User: I have a target and a 63-residue minibinder to improve against it. The target is a low molecular weight phosphatase family protein from Marinobacter, possibly one domain of it.
Target sequence: MDVQYKRTNLSKRVNALQPCAQRYFQICNWIMMRRLMQKLWKLVYDTYGSKTGFLRFWYYQCLLKAGVFNQQGDCLHRQPERPYKRLVFVCVGNICRSPLAEAYAKSLGVEAASFGLSCTEGFPADPRAIEFGRKVGLDLLSHRTVNVVNFRIREGDLLIGMEPKHTEKLVSLFRLSIPITLAGMACRKPIAYIHDPYNCSKSYFDRCETTVLDAVRGILDQKAN
Starting binder sequence: DLEKIMSLIMDLRGPGAAFAFLEAVKARKNPDEVVALAEKILFGDKPLSPEDQKKLDDFLKKN

Here is the predicted structure of the unmutated complex.
């Protein structure tokens, strides 16, 4: 078999396959891009809870960085200068974020309570919150949900929301007669938005609860003068 | 990590949608509407629908 014949035949076969080779590389590039996007989405879900949670976190962090946080239009408040007598942690359901925050503050000798803006009375904390609490030495088993309509505010209370919408609702209900702040502002790296972990992965759930503990630590450090 | 994640999104989807999101944030538009539109623009696999393209165009005109 002649070398010239083999080279000519191979070149013709390569040329005949050129459209298929181009389609194969395009398919490979598409597959790699899709896998990169899937890894990015998993990172978003595990870090921020959801695409919506990531974008809300970004939205409020942009407001915080721009210095418009705590303006009247945003209904956000900084930690008050006055000493507090009791910490009152608030979220919507009173099953994931606020029960852990209450338990942690109590474990450190601080009077605390929690309630939900929209929840059924008398239900336990979320099982995942109870398990997380157990792992860090906090007992959430005795927690029962309290609706805001049944919660009694007391002199010296500091109300602590997890999201700007929580503090906006609290301002609407109590008209700034009581100090109101955001938990995440007390974190080592201040944040405005602690996303609801209820419908999220275990990775985000535990990350959220760790963030809640950091927030409570920061609030207590501000008092420990 | 936030900056890194947004940078990756801008590399994959183009920076225009991220800049429109930031402008809407600066204008303090309704966060639920801004976030919902941004989710489709930044994380979507498909070209924008004509309706979503109009929403993006409307955000840009108001700024």
What does the site look like?

Advisor: It is mostly a helical surface, greasy and rich in aromatics: L36, L40, W41, V44, F54, L55, F57, W58, Y59 and L63 are all target residues there. Basic K39, K51, R56, K165 and R207 are mixed in, and acidic D74 lies in a loop. All of this, structures and verdicts alike, is computed from modeled complexes; nothing has been measured. The starting binder is the first baseline, and its model gives no pose worth trusting.

User: The first round changes two binder leucines to tyrosine, L2Y/L22Y, in helices 1 and 2. How does the pair do?

Advisor: It comes out behind in the prediction, so the baseline stays. Neither version has a reliable pose, so no contacts explain the result, and the two mutations can't be judged separately.

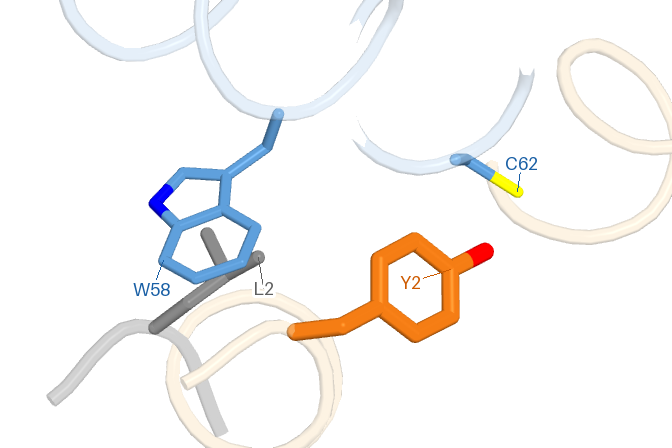
Binder L2Y in orange over the old side chain in gray, with target W58 and C62 in blue. These views use one predicted model apiece and draw its polar contacts as dashes; the text counts only contacts that most of the models share.

User: What about L8A, which trims a helix 1 leucine to a small alanine?

Advisor: The calculation puts it level with the baseline, which is kept. The pose is unreliable before and after, so this says little about what L8 does.

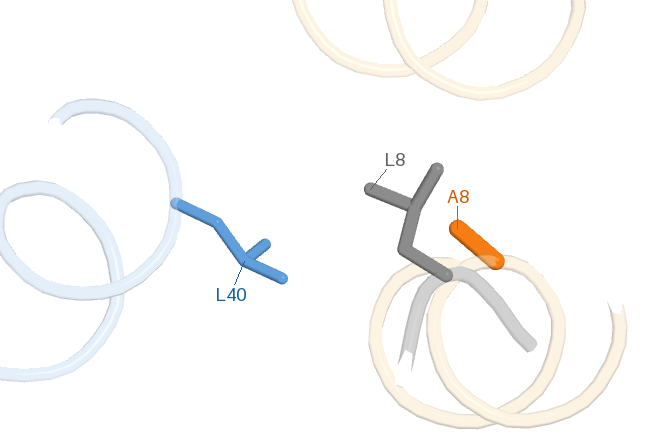
Binder L8A near target L40.

User: Position 2 again, but L2I this time. The side chain stays greasy and only its branching changes. Does that matter?

Advisor: L2I is disfavored by the calculation, and leucine stays. Without a dependable pose on either side, the contacts can't say why.

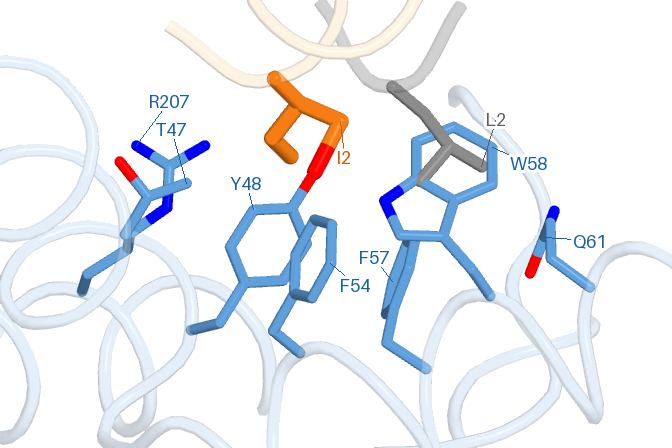
Binder L2I with target residues including Y48, F54, F57 and W58.

User: Next is L37D, which puts a negative charge in place of a greasy side chain in helix 3.

Advisor: It scores far above the baseline and becomes the new one. The complex now has a confident modeled pose, yet D37 itself holds no lasting contact with the target. Perhaps a charged side chain simply suits a spot away from the interface better than leucine does, but the contacts don't prove it.

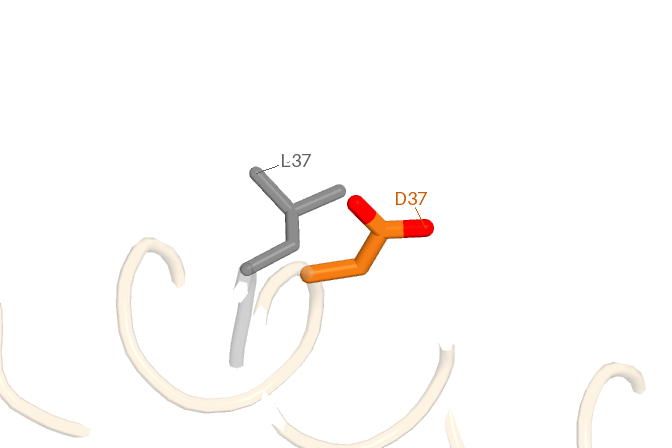
Binder L37D, with no target residue close enough to be drawn.

User: With a pose to read, consider E3F in helix 1. It swaps an acid for a large aromatic.

Advisor: E3F is predicted to bind far worse, so E3 stays. In the baseline, E3 rests against target W58 and forms a salt bridge with target K65. Phenylalanine can't keep that charge pairing, but the variant has no reliable pose, so whether this is the cause remains open.

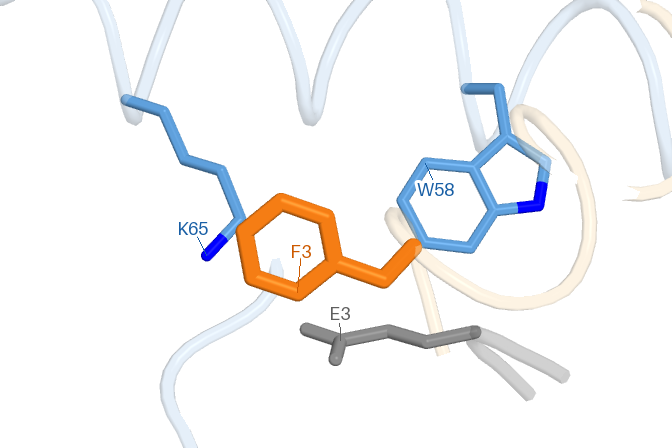
Binder E3F laid onto the earlier design's pose, with target W58 and K65.

User: And V34T in helix 3? The two side chains are close in size, but threonine carries a hydroxyl.

Advisor: It falls far behind in the prediction, and the baseline is unchanged. V34 sits against target Y59, and the variant loses the confident pose. A likely reason is polarity: threonine is less at home than valine against an aromatic ring.

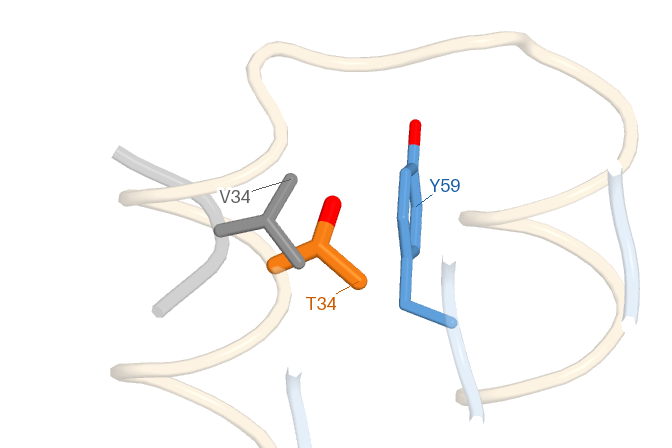
Binder V34T beside target Y59.

User: Now a double, I9D/V35K, placing opposite charges in helices 1 and 3.

Advisor: The calculation strongly disfavors it, and neither mutation is carried forward. I9 packs against target L40 and F54, while V35 covers T52, L55 and R56. No trustworthy pose survives the change. Charges probably fit poorly in such greasy contacts, though the pair doesn't show which mutation costs more.

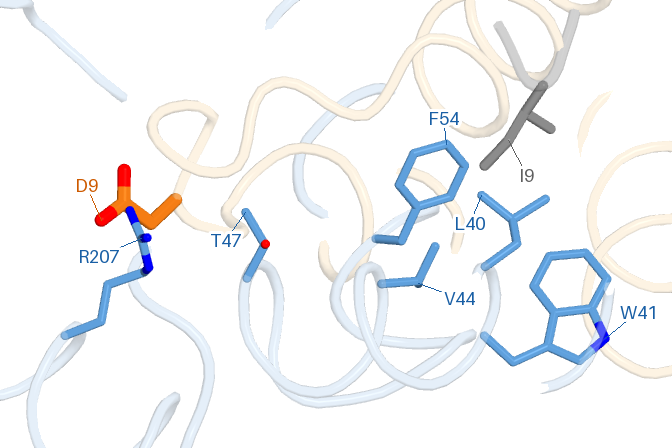
Binder I9D laid onto the earlier design's pose, with target residues including L40, V44 and F54.

User: R28Q removes a positive charge from the loop before helix 3. Is the arginine needed?

Advisor: The prediction suggests so: R28Q scores far below the baseline, which keeps R28. The arginine only lightly touches target Y59, L63, V68 and D74, and the glutamine variant has no confident pose. The lost charge may matter, since D74 is acidic and glutamine is neutral.

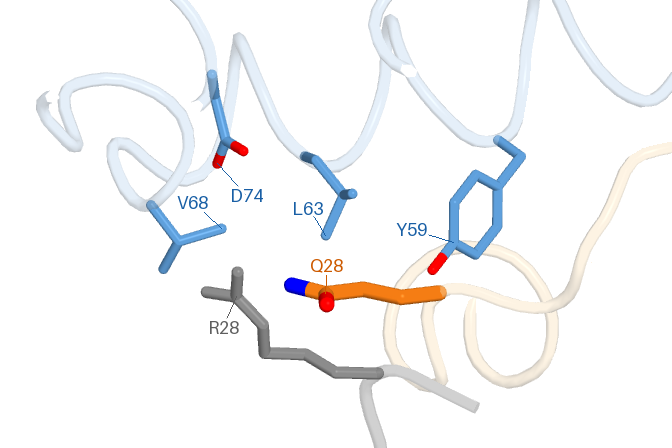
Binder R28Q laid onto the earlier design's pose, with target Y59, L63, V68 and D74.

User: In helix 4, D57M trades an acid for a greasy side chain. What does D57 touch?

Advisor: It lies against target L36, and replacing it is predicted to make binding much worse. D57 stays. Methionine might seem a natural partner for a leucine, so the contacts don't explain this result, and the variant offers no reliable pose to examine.

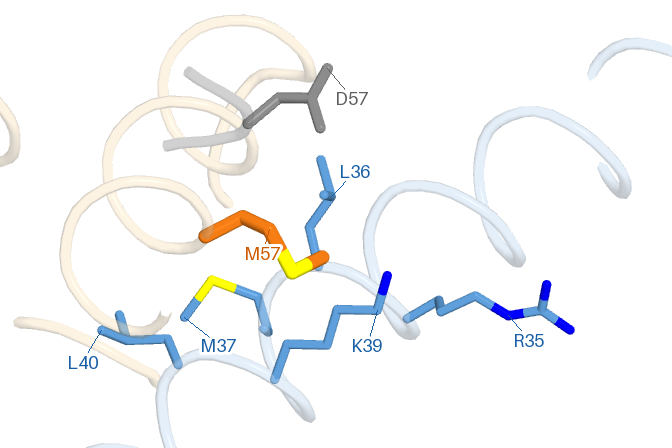
Binder D57M laid onto the earlier design's pose, with target residues including L36, K39 and L40.

User: F21A cuts a helix 2 aromatic down to alanine. How does that fare?

Advisor: It comes out behind in the prediction, and F21 remains. The phenylalanine packs on target W58 and Y59, whereas A21 reaches only W58. Binder L2 picks up F54, W58 and Q61, but E3 loses W58, I5 loses T47 and V35 loses T52. The smaller side chain probably leaves the aromatic patch less well covered.

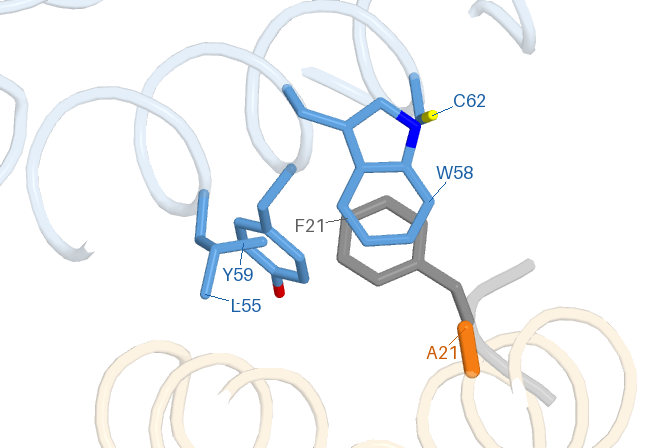
Binder F21A with target L55, W58, Y59 and C62.

User: L60I in helix 4 is another swap of one greasy side chain for another. Is it tolerated?

Advisor: Not according to the calculation, which places it far below the baseline, so L60 is retained. The leucine packs on target L36 and K39, and the isoleucine model has no dependable pose. Both side chains are greasy and equal in size, so the difference may lie in their shape.

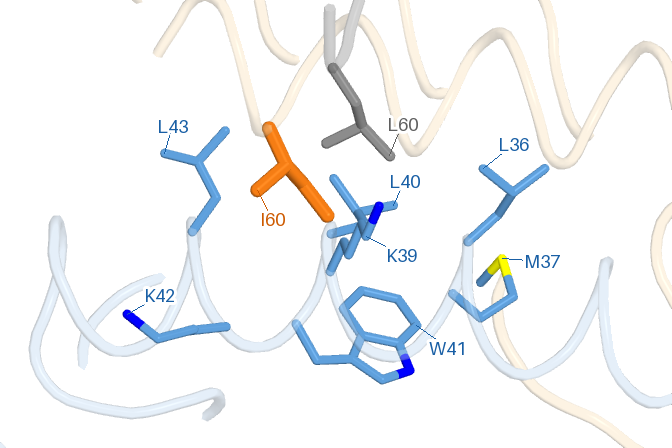
Binder L60I laid onto the earlier design's pose, with target residues including L36, K39 and L40.

User: E39R reverses a charge in helix 3. What surrounds that position?

Advisor: Target K51 and L55, both touched only lightly by E39. The mutation is strongly disfavored by the calculation, and the baseline holds. The confident pose is gone, plausibly because arginine brings a second positive charge close to K51.

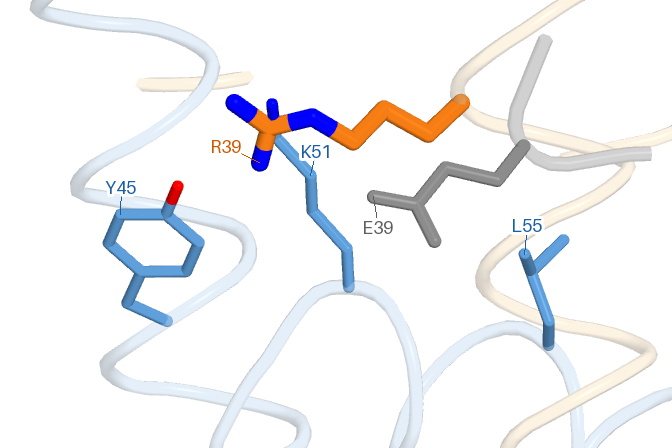
Binder E39R laid onto the earlier design's pose, with target Y45, K51 and L55.

User: Another double: F43Y/P47R. One adds a hydroxyl at the end of helix 3, the other a charge in the following loop.

Advisor: Together they score far below the baseline, and both are dropped. F43 is well buried against target W41, K51, F54 and L55, while P47 makes slight contact with M33. The variant has no reliable pose. Added polarity in greasy surroundings may be to blame, but the round can't assign it to either mutation.

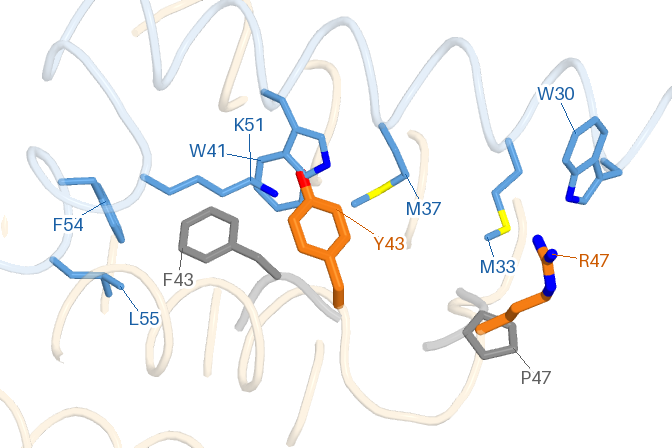
Binder F43Y laid onto the earlier design's pose, with target residues including W41, K51, F54 and L55.

User: Position 22 returns as L22R, a long, charged replacement in helix 2.

Advisor: It is predicted to bind far worse, so L22 stays. The leucine makes only light contact with target C62, and the arginine variant loses the trusted pose. A charge probably suits this greasy spot badly.

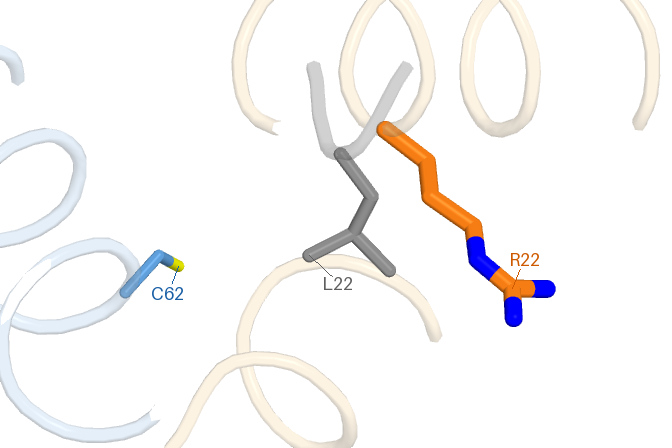
Binder L22R near target C62.

User: F19K, also in helix 2, swaps an aromatic for a positive charge. Does F19 touch the target?

Advisor: Not steadily, and neither does K19. Even so, F19K comes out ahead in the prediction and joins the baseline. Lysine may be more comfortable than phenylalanine away from the interface, but no target contact explains the gain.

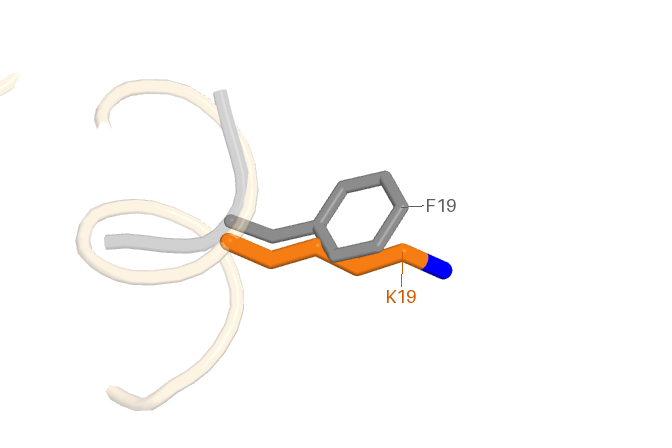
Binder F19K, with no target residue close enough to be drawn.

User: On that new baseline, L42Y enlarges a helix 3 side chain and makes it aromatic.

Advisor: The calculation favors it, and Y42 is carried forward. L42 brushes target L55; Y42 brushes both L55 and W41. Elsewhere, binder L48 loses its packing on M33. The larger aromatic ring may help by reaching more of the surface, though these contacts are light.

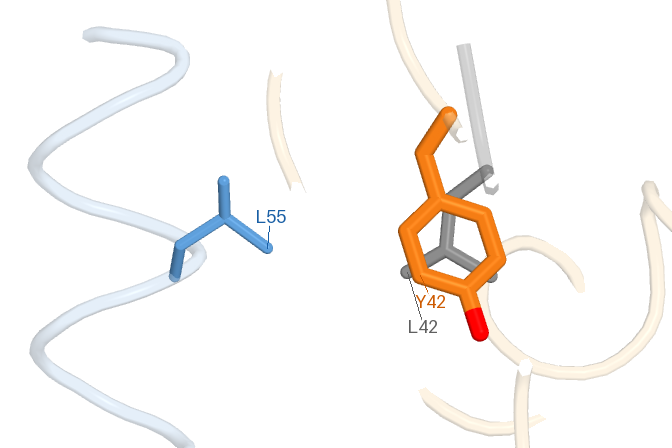
Binder L42Y beside target L55.

User: M6I replaces a flexible helix 1 side chain with a branched one. Does the contact pattern hold?

Advisor: No, and the variant lands far behind in the prediction; M6 is kept. M6 packs on target F54 and W58, while I6 meets V44 and F54. Binder L2 also loses its backbone hydrogen bond to Y48, and I5 lets go of T47 and Y48. Isoleucine is shorter, which may be why W58 is no longer covered.

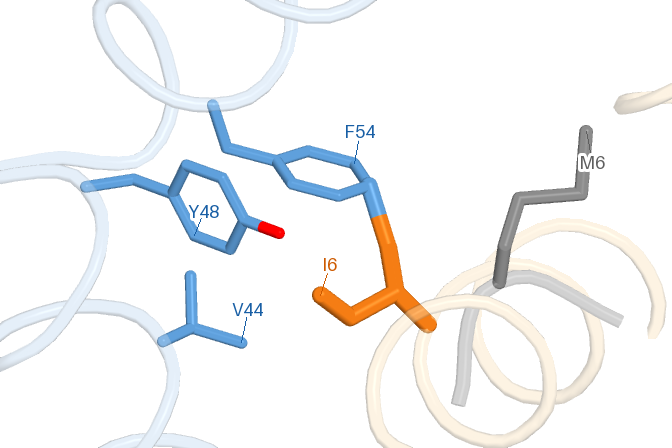
Binder M6I, with the old binder laid onto the new pose and target V44, Y48 and F54.

User: E3F comes back, now joined by G44S in the loop after helix 3. The baseline already holds L37D, F19K and L42Y. What happens?

Advisor: E3F/G44S is predicted to bind better, and both mutations are adopted. E3 had only its salt bridge with target K65; F3 packs on F57, Q61 and K189 instead. M6 gains a backbone hydrogen bond to Y48 and packing on F57, and M10 now packs on W58. S44 has no steady target contact. The new aromatic packing may outweigh the lost charge pair, but E3F alone fell far behind on an earlier baseline. Whether G44S or the changed background makes the difference is unresolved.

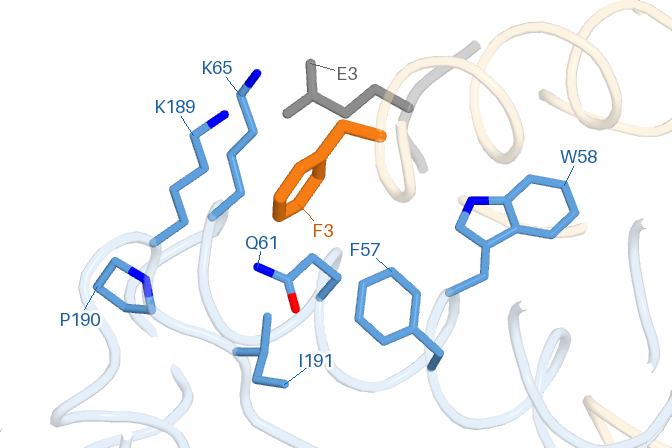
Binder E3F with target residues including F57, W58, Q61, K65 and K189.

User: So which design is best overall, and how does it compare with the start?

Advisor: It is the one carrying E3F, F19K, L37D, L42Y and G44S, and it scores far above the start, with a confident predicted interface.
Final binder sequence: DLFKIMSLIMDLRGPGAAKAFLEAVKARKNPDEVVADAEKIYFSDKPLSPEDQKKLDDFLKKN

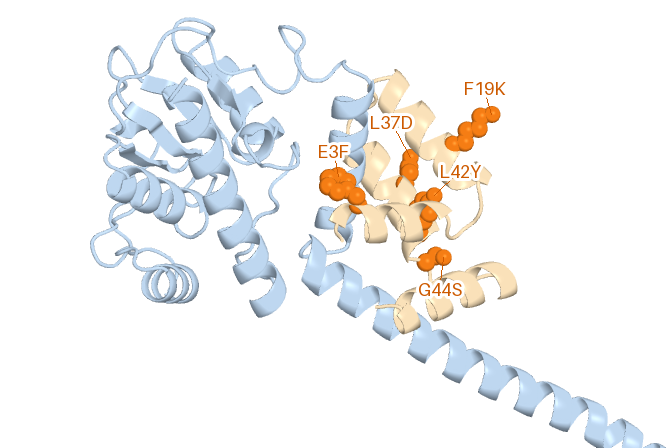
The whole final complex, with the target in pale blue, the binder in pale orange and the changed side chains as orange spheres.

User: What, then, does this target want from a binder?

Advisor: The predictions favor a greasy face on binder helices 1 to 3. I5, M6 and I9 cover target L40, L43, T47, Y48, F54, F57 and W58. F21, V25 and V34 serve the W58 and Y59 area, and F43 fills the space among W41, V44, F54 and L55. Shape counts too: leucine is preferred to isoleucine at 60, and methionine to isoleucine at 6. Shrinking F21 or making V34 more polar is disfavored.

Charge belongs at particular edges. In the final model, R28 pairs with target D74, D32 with R56 and K165, and D1 with R207. Keep E39 acidic near K51, and keep D57, although its benefit is unexplained. Avoid arginine at 22, and be wary of charge at 9 and 35, which were tested only together. F43Y and P47R also failed only as a pair.

Away from the target, the calculation prefers D37 and K19 to greasy side chains. At position 3, phenylalanine is favored only alongside S44 and the later baseline, so treat that lesson as conditional.